# Fitting a minibinder to a bacterial methyltransferase

The starting design is a 65-residue helical minibinder set against the DNA binding domain protein of a bacterial 6-O-methylguanine DNA methyltransferase. All structures and binding outcomes here are computed predictions, not measurements.

Target sequence: MTFFEQVYALVARIPEGRVATYGQLAAMLGRPRGARTVGFAMRRCPEALPWQRVVRADGRIAGGQADLRRAVLAREGVPFLPDGRVDVGACRWTG

Starting binder: DKEENLLYAVRFFRYLRRLRRLGRLSDADMERYLRMMREQAEEQGDEELLRVVEDFVREFRREVQ

A model of the two together, with the target as the first chain:
């Protein structure tokens, strides 16, 4: 099973209302410094998987469709800080 | 990055369409999300994204009728 396939298997398990960080997924797969490689995997993430639930450790949502990404996560029950960042501490998936 | 913005718009449309077909997203919510995509494309002056979003809107409206 390739590292990318292992990332996707974890992403499929993230529950609605929870998030995981890139570094968290990397560490869970035995690569604690592999957050960048997880990022590459997420660019190719199958569309059926809840790819929106993988976020930055600081909770920032930047780049493409940021407002929509926040709205979708909010609909799933993900809490946000007043400045628009995901409140990762309140909703991080514990695996 | 315009390529990633387009990628995310397509992914979200397909995700939202799946939710709607499963009865987990109302027509009103779908309209709201499509409007958000259109407004973002207009604010950014991204003509390619705007055309793609208009295609999403046409597809959605055909399904509602």
């Amino acid at each position: 099973m390739t590292f990318f396939e292992q990332v996707y298997a974890l992403v499929a398990r993230i529950p609605e209302g929870r998030v995981a960080t890139y570094g968290q997924l990397a560490a869970m797969l035995g690569r604690p410094r592999g957050a960048r490689t997880v990022g590459f995997a997420m660019r190719r993430c199958p569309e059926a998987l809840p790819w929106q639930r993988v976020v930055r450790a600081d909770g920032r949502i930047a780049g493409g469709q940021a407002d929509l990404r926040r709205a979708v996560l909010a609909r799933e029950g993900v809490p946000f800080l007043p400045d628009g960042r995901v409140d990762v501490g309140a909703c991080r998936w514990t695996g | 990055d315009k390529e990633e913005n387009l990628l995310y718009a397509v992914r979200f449309f397909r995700y939202l369409r799946r939710l709607r077909r499963l009865g987990r997203l109302s027509d009103a919510d779908m309209e709201r999300y499509l409007r958000m995509m259109r407004e973002q494309a207009e604010e950014q002056g991204d003509e390619e994204l705007l055309r793609v979003v208009e295609d999403f809107v046409r597809e959605f409206r055909r399904e509602v009728q």

The binder's first helix runs from target Arg43 and Gln65, past Trp51, to Ala48. Its second helix lies against target Leu68 and Ala71, and the connecting loop meets target Arg75. Each variant carries substitutions in the binder and is compared with the current lead, the best design so far.

## The helical face

What does p.Ala9Arg do to the starting design? The binder becomes far less likely to bind, by the model. Its Ala9 rests against target Gln65, whereas the arginine variant cannot be placed reliably. A long, charged side chain probably does not fit there.

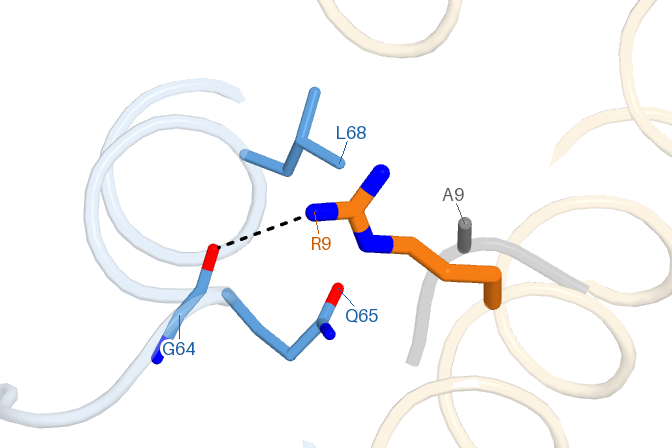
p.Ala9Arg near target Gly64, Gln65 and Leu68, with the old side chain gray, the new one orange and target residues blue. Only one of the repeated predictions is pictured each time, with dashes for its possible hydrogen bonds; the text counts only contacts that most of the models share.

How does p.Tyr33Phe fare? The predicted effect is neutral, so the lead stays. Phenylalanine keeps tyrosine's contacts with target Leu68, Ala71 and Arg75 and adds Val72. The hydroxyl appears dispensable on this largely nonpolar patch.

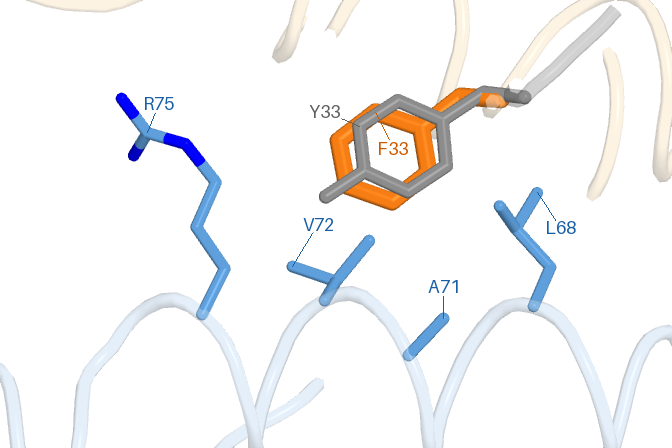
p.Tyr33Phe beside target Leu68, Ala71, Val72 and Arg75.

What follows from p.Glu4Leu? Predicted binding is about the same, and the substitution is dropped. Binder Glu4 forms a salt bridge with target Arg43, while leucine only grazes Arg43 and Gly64. That charge pair seems to contribute little, as is common for exposed ones.

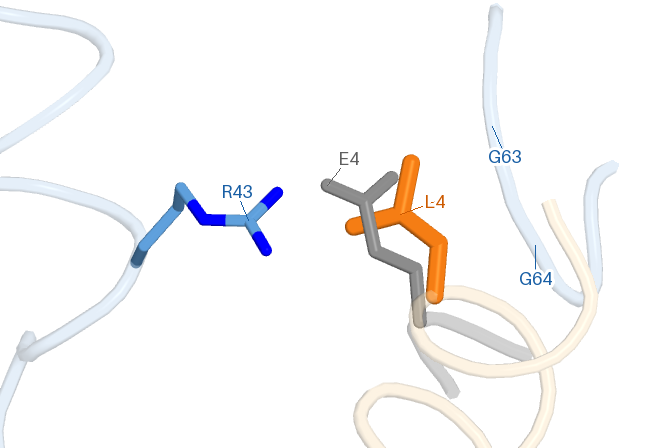
p.Glu4Leu near target Arg43, Gly63 and Gly64.

What is the effect of p.Tyr8Ala + p.Glu43Arg? The pair is predicted to stabilize the complex greatly and becomes the current lead. Binder Tyr8 touches target Trp51, Gly64 and Gln65; alanine keeps the contacts with Gly64 and Gln65. Binder Tyr15 gains packing against target Ala48, Leu49 and Pro50, although binder Arg14 loses its salt bridge to target Glu47.

Removing the ring may let the first helix settle differently. Binder position 43 makes no lasting target contact in either form, but it could influence the fold or overall charge, so neither substitution can take sole credit.

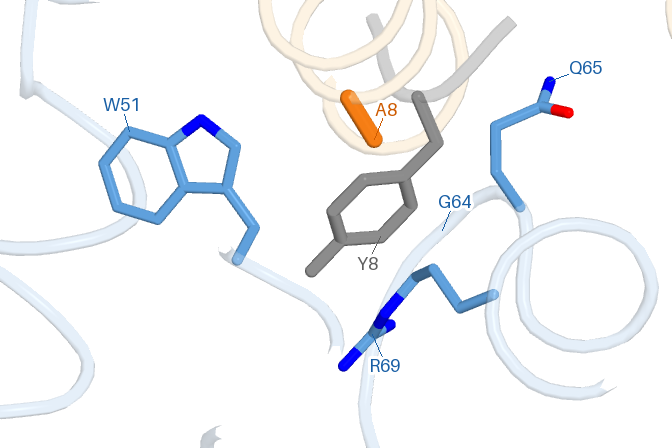
p.Tyr8Ala among target Trp51, Gly64, Gln65 and Arg69.

How does the complex respond to p.Leu16Phe? The predicted effect is positive, and this variant takes the lead. Binder Leu16 hardly reaches target Val72, whereas phenylalanine lies against both Val72 and Leu68. The larger ring probably fills spare hydrophobic space. Nearby, binder Asp29 takes over from Leu25 in packing against target Arg75.

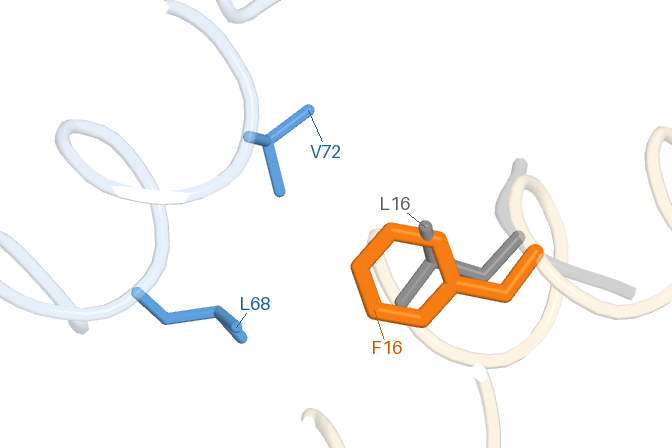
p.Leu16Phe facing target Leu68 and Val72.

## The rim of the interface

What happens with p.Gln44Asp? The model finds binding about as likely as before, and the lead is unchanged. Neither side chain holds a contact with the target. Binder Gln40 loses its hydrogen bond to target Gln65, at no evident cost.

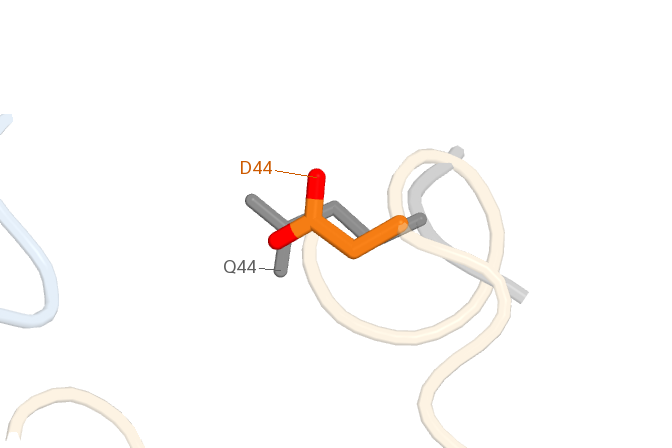
p.Gln44Asp, with no target residue close enough to be drawn.

Where does p.Arg18Leu + p.Leu49Gln leave the design? Predicted stability hardly moves, and the pair is set aside. Leucine at binder position 18 still touches target Ala48 but cannot make arginine's hydrogen bond to its backbone. Binder position 49 only brushes target Gln65 either way. Unless the effects cancel, that hydrogen bond is expendable.

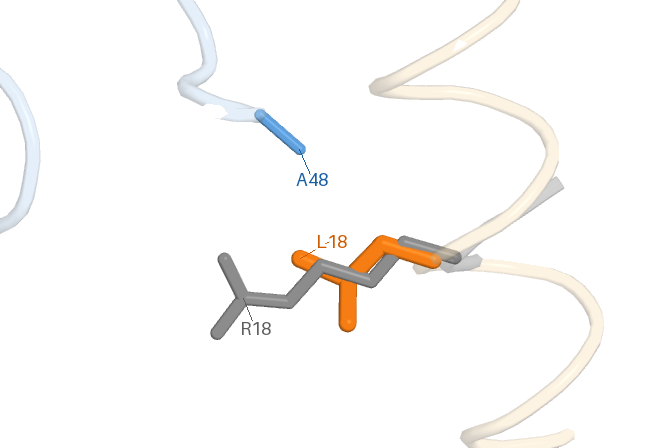
p.Arg18Leu beside target Ala48.

What about p.Arg11Phe + p.Arg18Tyr? This variant is less likely to bind, by the model, and is discarded. The new rings maintain the packing, binder Phe11 against target Trp51 and binder Tyr18 against target Ala48, but the hydrogen bonds to the target backbone at Arg43 and Ala48 disappear. The previous variant tolerated losing the Ala48 bond, which casts suspicion on position 11 without clearing the bulky tyrosine.

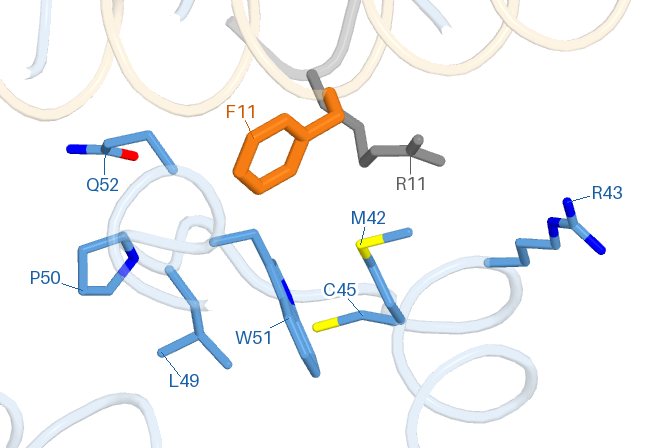
p.Arg11Phe near target Met42, Arg43, Cys45 and Trp51.

## Central and flanking contacts

What comes of p.Ala8Pro + p.Phe12Glu? The predicted effect is strongly negative, with no dependable binding position. In the lead, binder Ala8 lies against target Trp51, Gly64 and Gln65, and binder Phe12 nestles among target Trp51, Gln52, Gln65, Leu68, Arg69 and Val72. Proline can disrupt a helix, and glutamate would bury a charge in a partly hydrophobic pocket. Either could be enough.

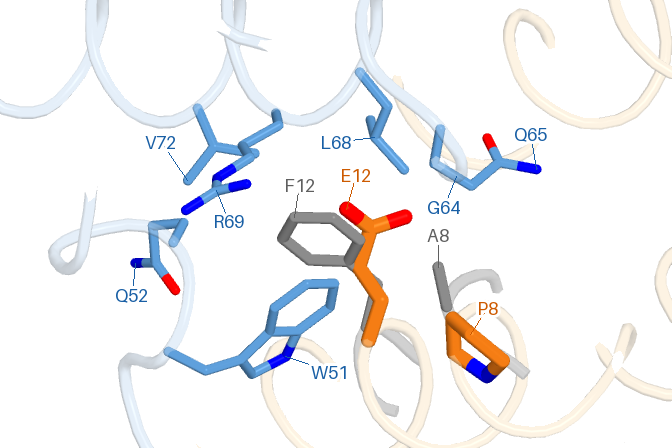
p.Ala8Pro + p.Phe12Glu laid onto the earlier design's pose, near target Trp51, Gly64, Gln65, Leu68 and Val72.

How does p.Glu4Asn + p.Asp29Trp compare with the lead? It is far less likely to bind, and the model settles on no clear arrangement. In the lead, binder Glu4 only skims target Gly63 and Gly64, while binder Asp29 forms a salt bridge with target Arg75. Trading that charge for a bulky ring is a plausible cause, though asparagine, a poor helix former, may contribute.

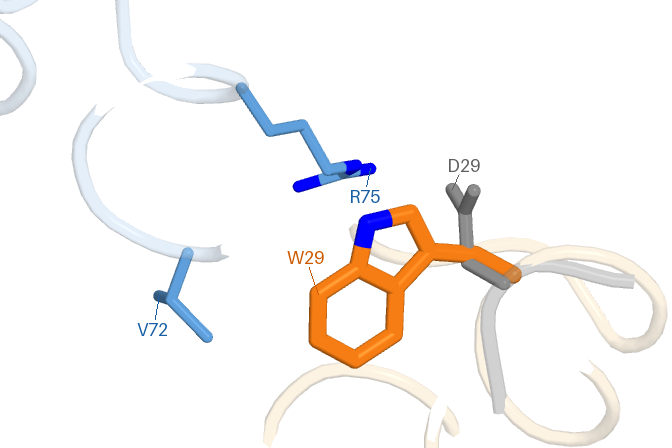
p.Asp29Trp laid onto the earlier design's pose, near target Val72 and Arg75.

What does p.Leu25Lys do in the loop? It is predicted to destabilize the complex severely. Leucine makes only glancing contact with target Arg75; lysine forms a salt bridge with target Glu16. Meanwhile, binder Ala9 and Phe12 lose target Gln65, and binder Phe16 loses target Leu68. The new charge pair seems to come with a shift that loosens the central packing.

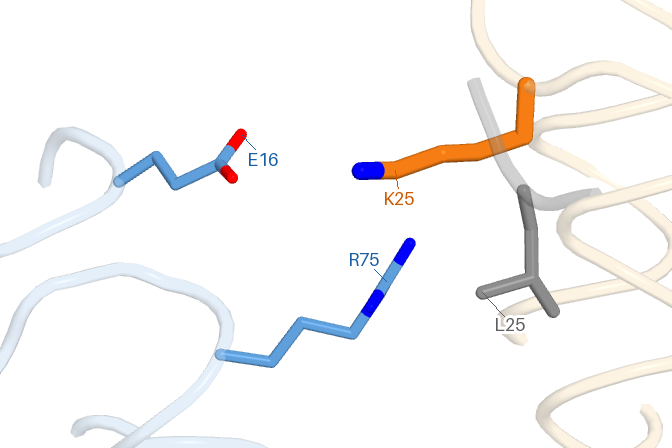
p.Leu25Lys with target Glu16 and Arg75.

How does p.Glu4Asn + p.Phe12Tyr turn out? The model makes binding much less likely. Binder position 4 loses its faint target contact, and tyrosine keeps phenylalanine's neighbors except target Gln52. Binder Asn5 also loses its hydrogen bonds to target Gln65. The pocket may not suit a hydroxyl, but p.Glu4Asn is never tested alone and could share the blame.

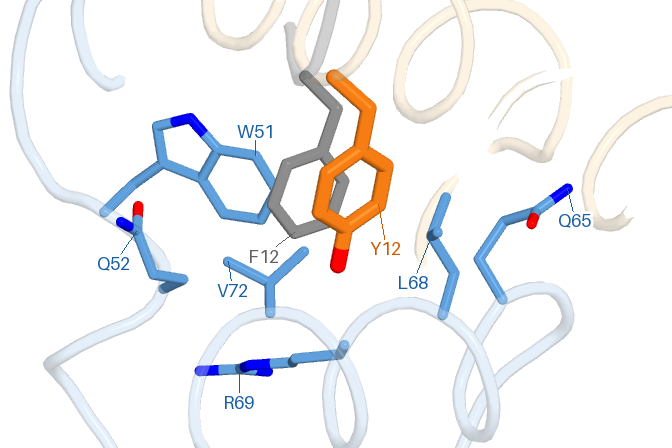
p.Phe12Tyr among target Trp51, Gln52, Gln65, Leu68, Arg69 and Val72.

What is the result of p.Asn5Ser + p.Gln40Phe? A large destabilization is predicted, so the lead stands. Binder Asn5 and Gln40 both hydrogen-bond to target Gln65. Serine scarcely reaches it, and phenylalanine offers only packing against it and Gly64. Binder Ala8 and Ala9 lose contact with Gln65 too. Lost polar anchoring or crowding by the ring could explain this.

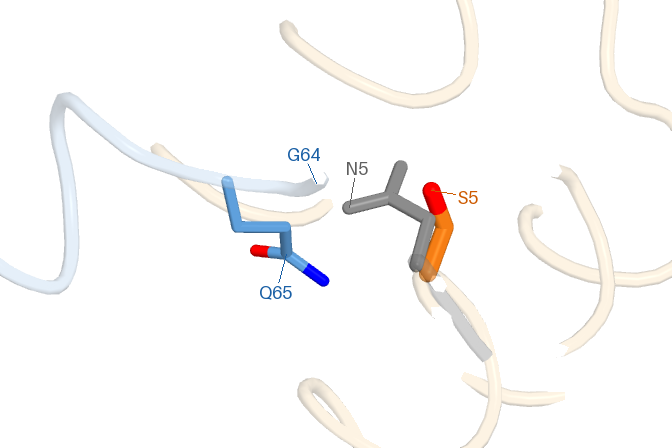
p.Asn5Ser near target Gly64 and Gln65.

## Around target Ala48, Val72 and Arg75

What does p.Arg18His bring? The design is more likely to bind, by the model, and becomes the current lead. Histidine still touches target Ala48, without arginine's hydrogen bond. Binder Arg11 gains a hydrogen bond to the backbone of target Met42, and binder Tyr15 switches its hydrogen bond from target Arg53 to Gln52. Leucine and tyrosine also touched Ala48, so that contact alone does not explain the gain.

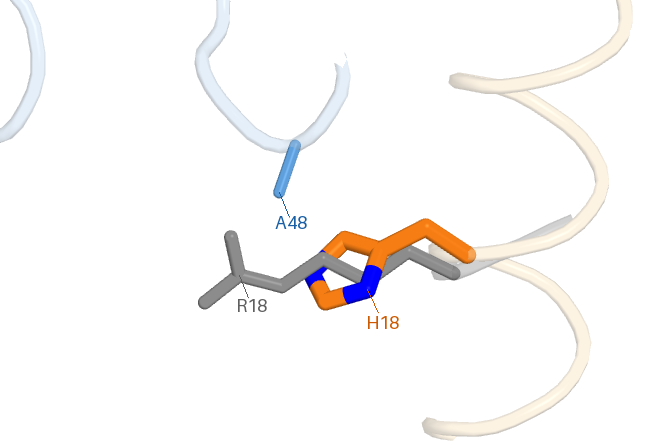
p.Arg18His beside target Ala48.

What does p.Tyr33Phe do in this background? The predicted effect is negligible, and tyrosine stays. Phenylalanine adds target Ala71 and Arg75 to tyrosine's contacts with Leu68 and Val72. As before, either ring appears adequate.

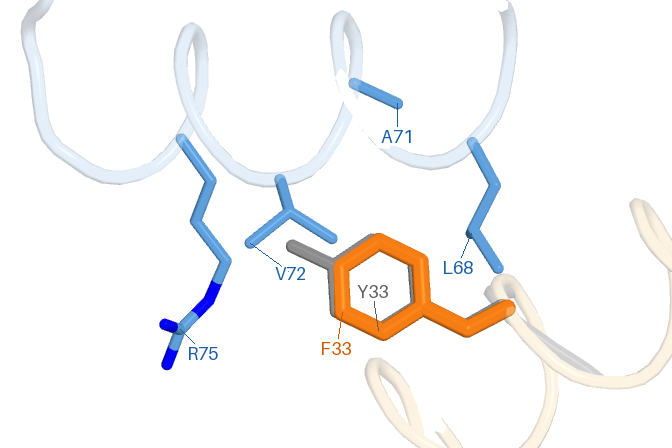
p.Tyr33Phe against target Leu68, Ala71, Val72 and Arg75.

How does p.Phe16Leu fare? The predicted effect is sharply negative, and phenylalanine is retained. Leucine gives up target Leu68 and only grazes Val72. This reversal supports the inference that the site needs a larger hydrophobic side chain.

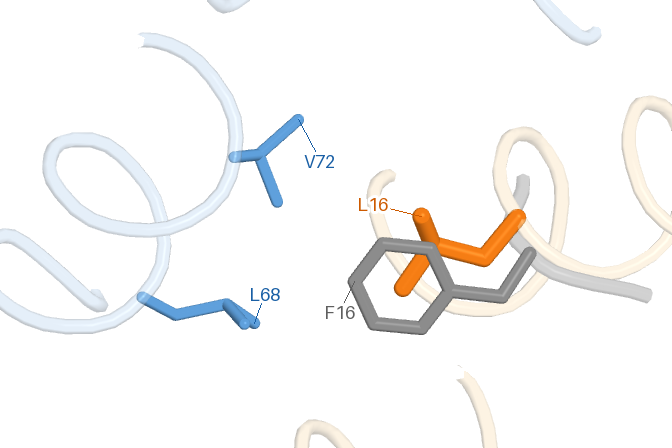
p.Phe16Leu facing target Leu68 and Val72.

What happens with p.Ser26Pro in the loop? It is predicted to stabilize the complex and is carried forward. Serine has no persistent target contact, and proline just brushes target Arg75. So little contact hardly explains the gain; proline may instead stiffen the loop in a suitable shape.

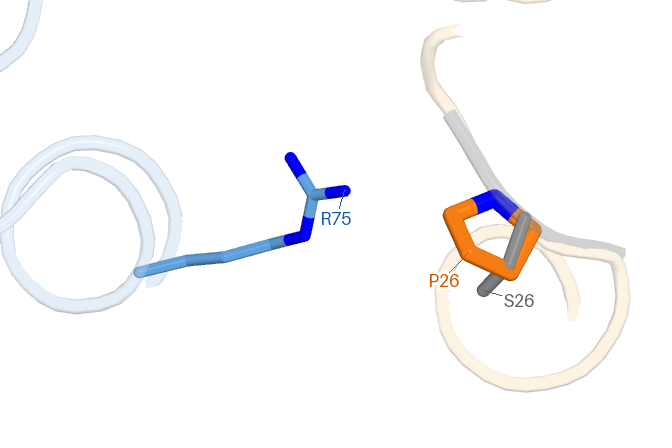
p.Ser26Pro near target Arg75.

And p.Pro26Tyr? By the model, binding becomes less likely, so proline remains. Tyrosine loses the light touch on target Arg75, and farther away binder Tyr15 slips off target Ala48. As with serine, a more flexible loop may be responsible.

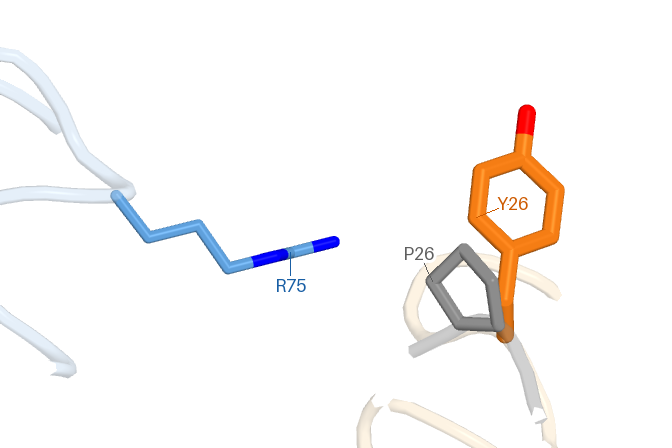
p.Pro26Tyr near target Arg75.

## What the target wants

The best design carries p.Tyr8Ala + p.Leu16Phe + p.Arg18His + p.Ser26Pro + p.Glu43Arg. It has a confidently modelled interface and is predicted to be far more likely to bind than the start.

Final binder: DKEENLLAAVRFFRYFRHLRRLGRLPDADMERYLRMMREQAERQGDEELLRVVEDFVREFRREVQ

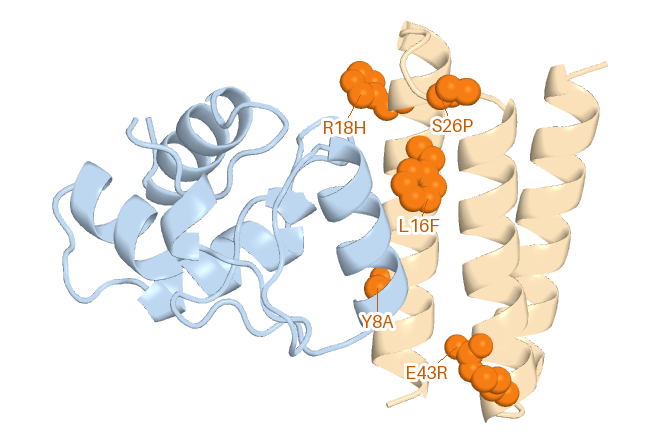
The final complex, with the target pale blue, the binder pale orange and side chains that differ from the start as orange spheres.

The predictions favor a hydrophobic center, with binder Phe12 between target Trp51 and Val72, and binder Phe16 and either tested ring at position 33 covering target Leu68 and Val72. Near target Gly64 and Gln65, they favor small side chains at binder positions 8 and 9, flanked by polar Asn5 and Gln40. Binder Arg11 supplies a hydrogen bond to the target backbone, Tyr15 and His18 cover target Ala48, Asp29 pairs with target Arg75, and Pro26 suits the loop. Support for binder positions 5, 8, 11, 12, 29 and 40 comes from paired substitutions and is less certain.

The model argues against arginine at binder position 9, leucine at 16, lysine at 25 and tyrosine at 26. Helix-breaking residues and buried charges at the center also look risky, and an added salt bridge is unlikely to repay the loss of central packing.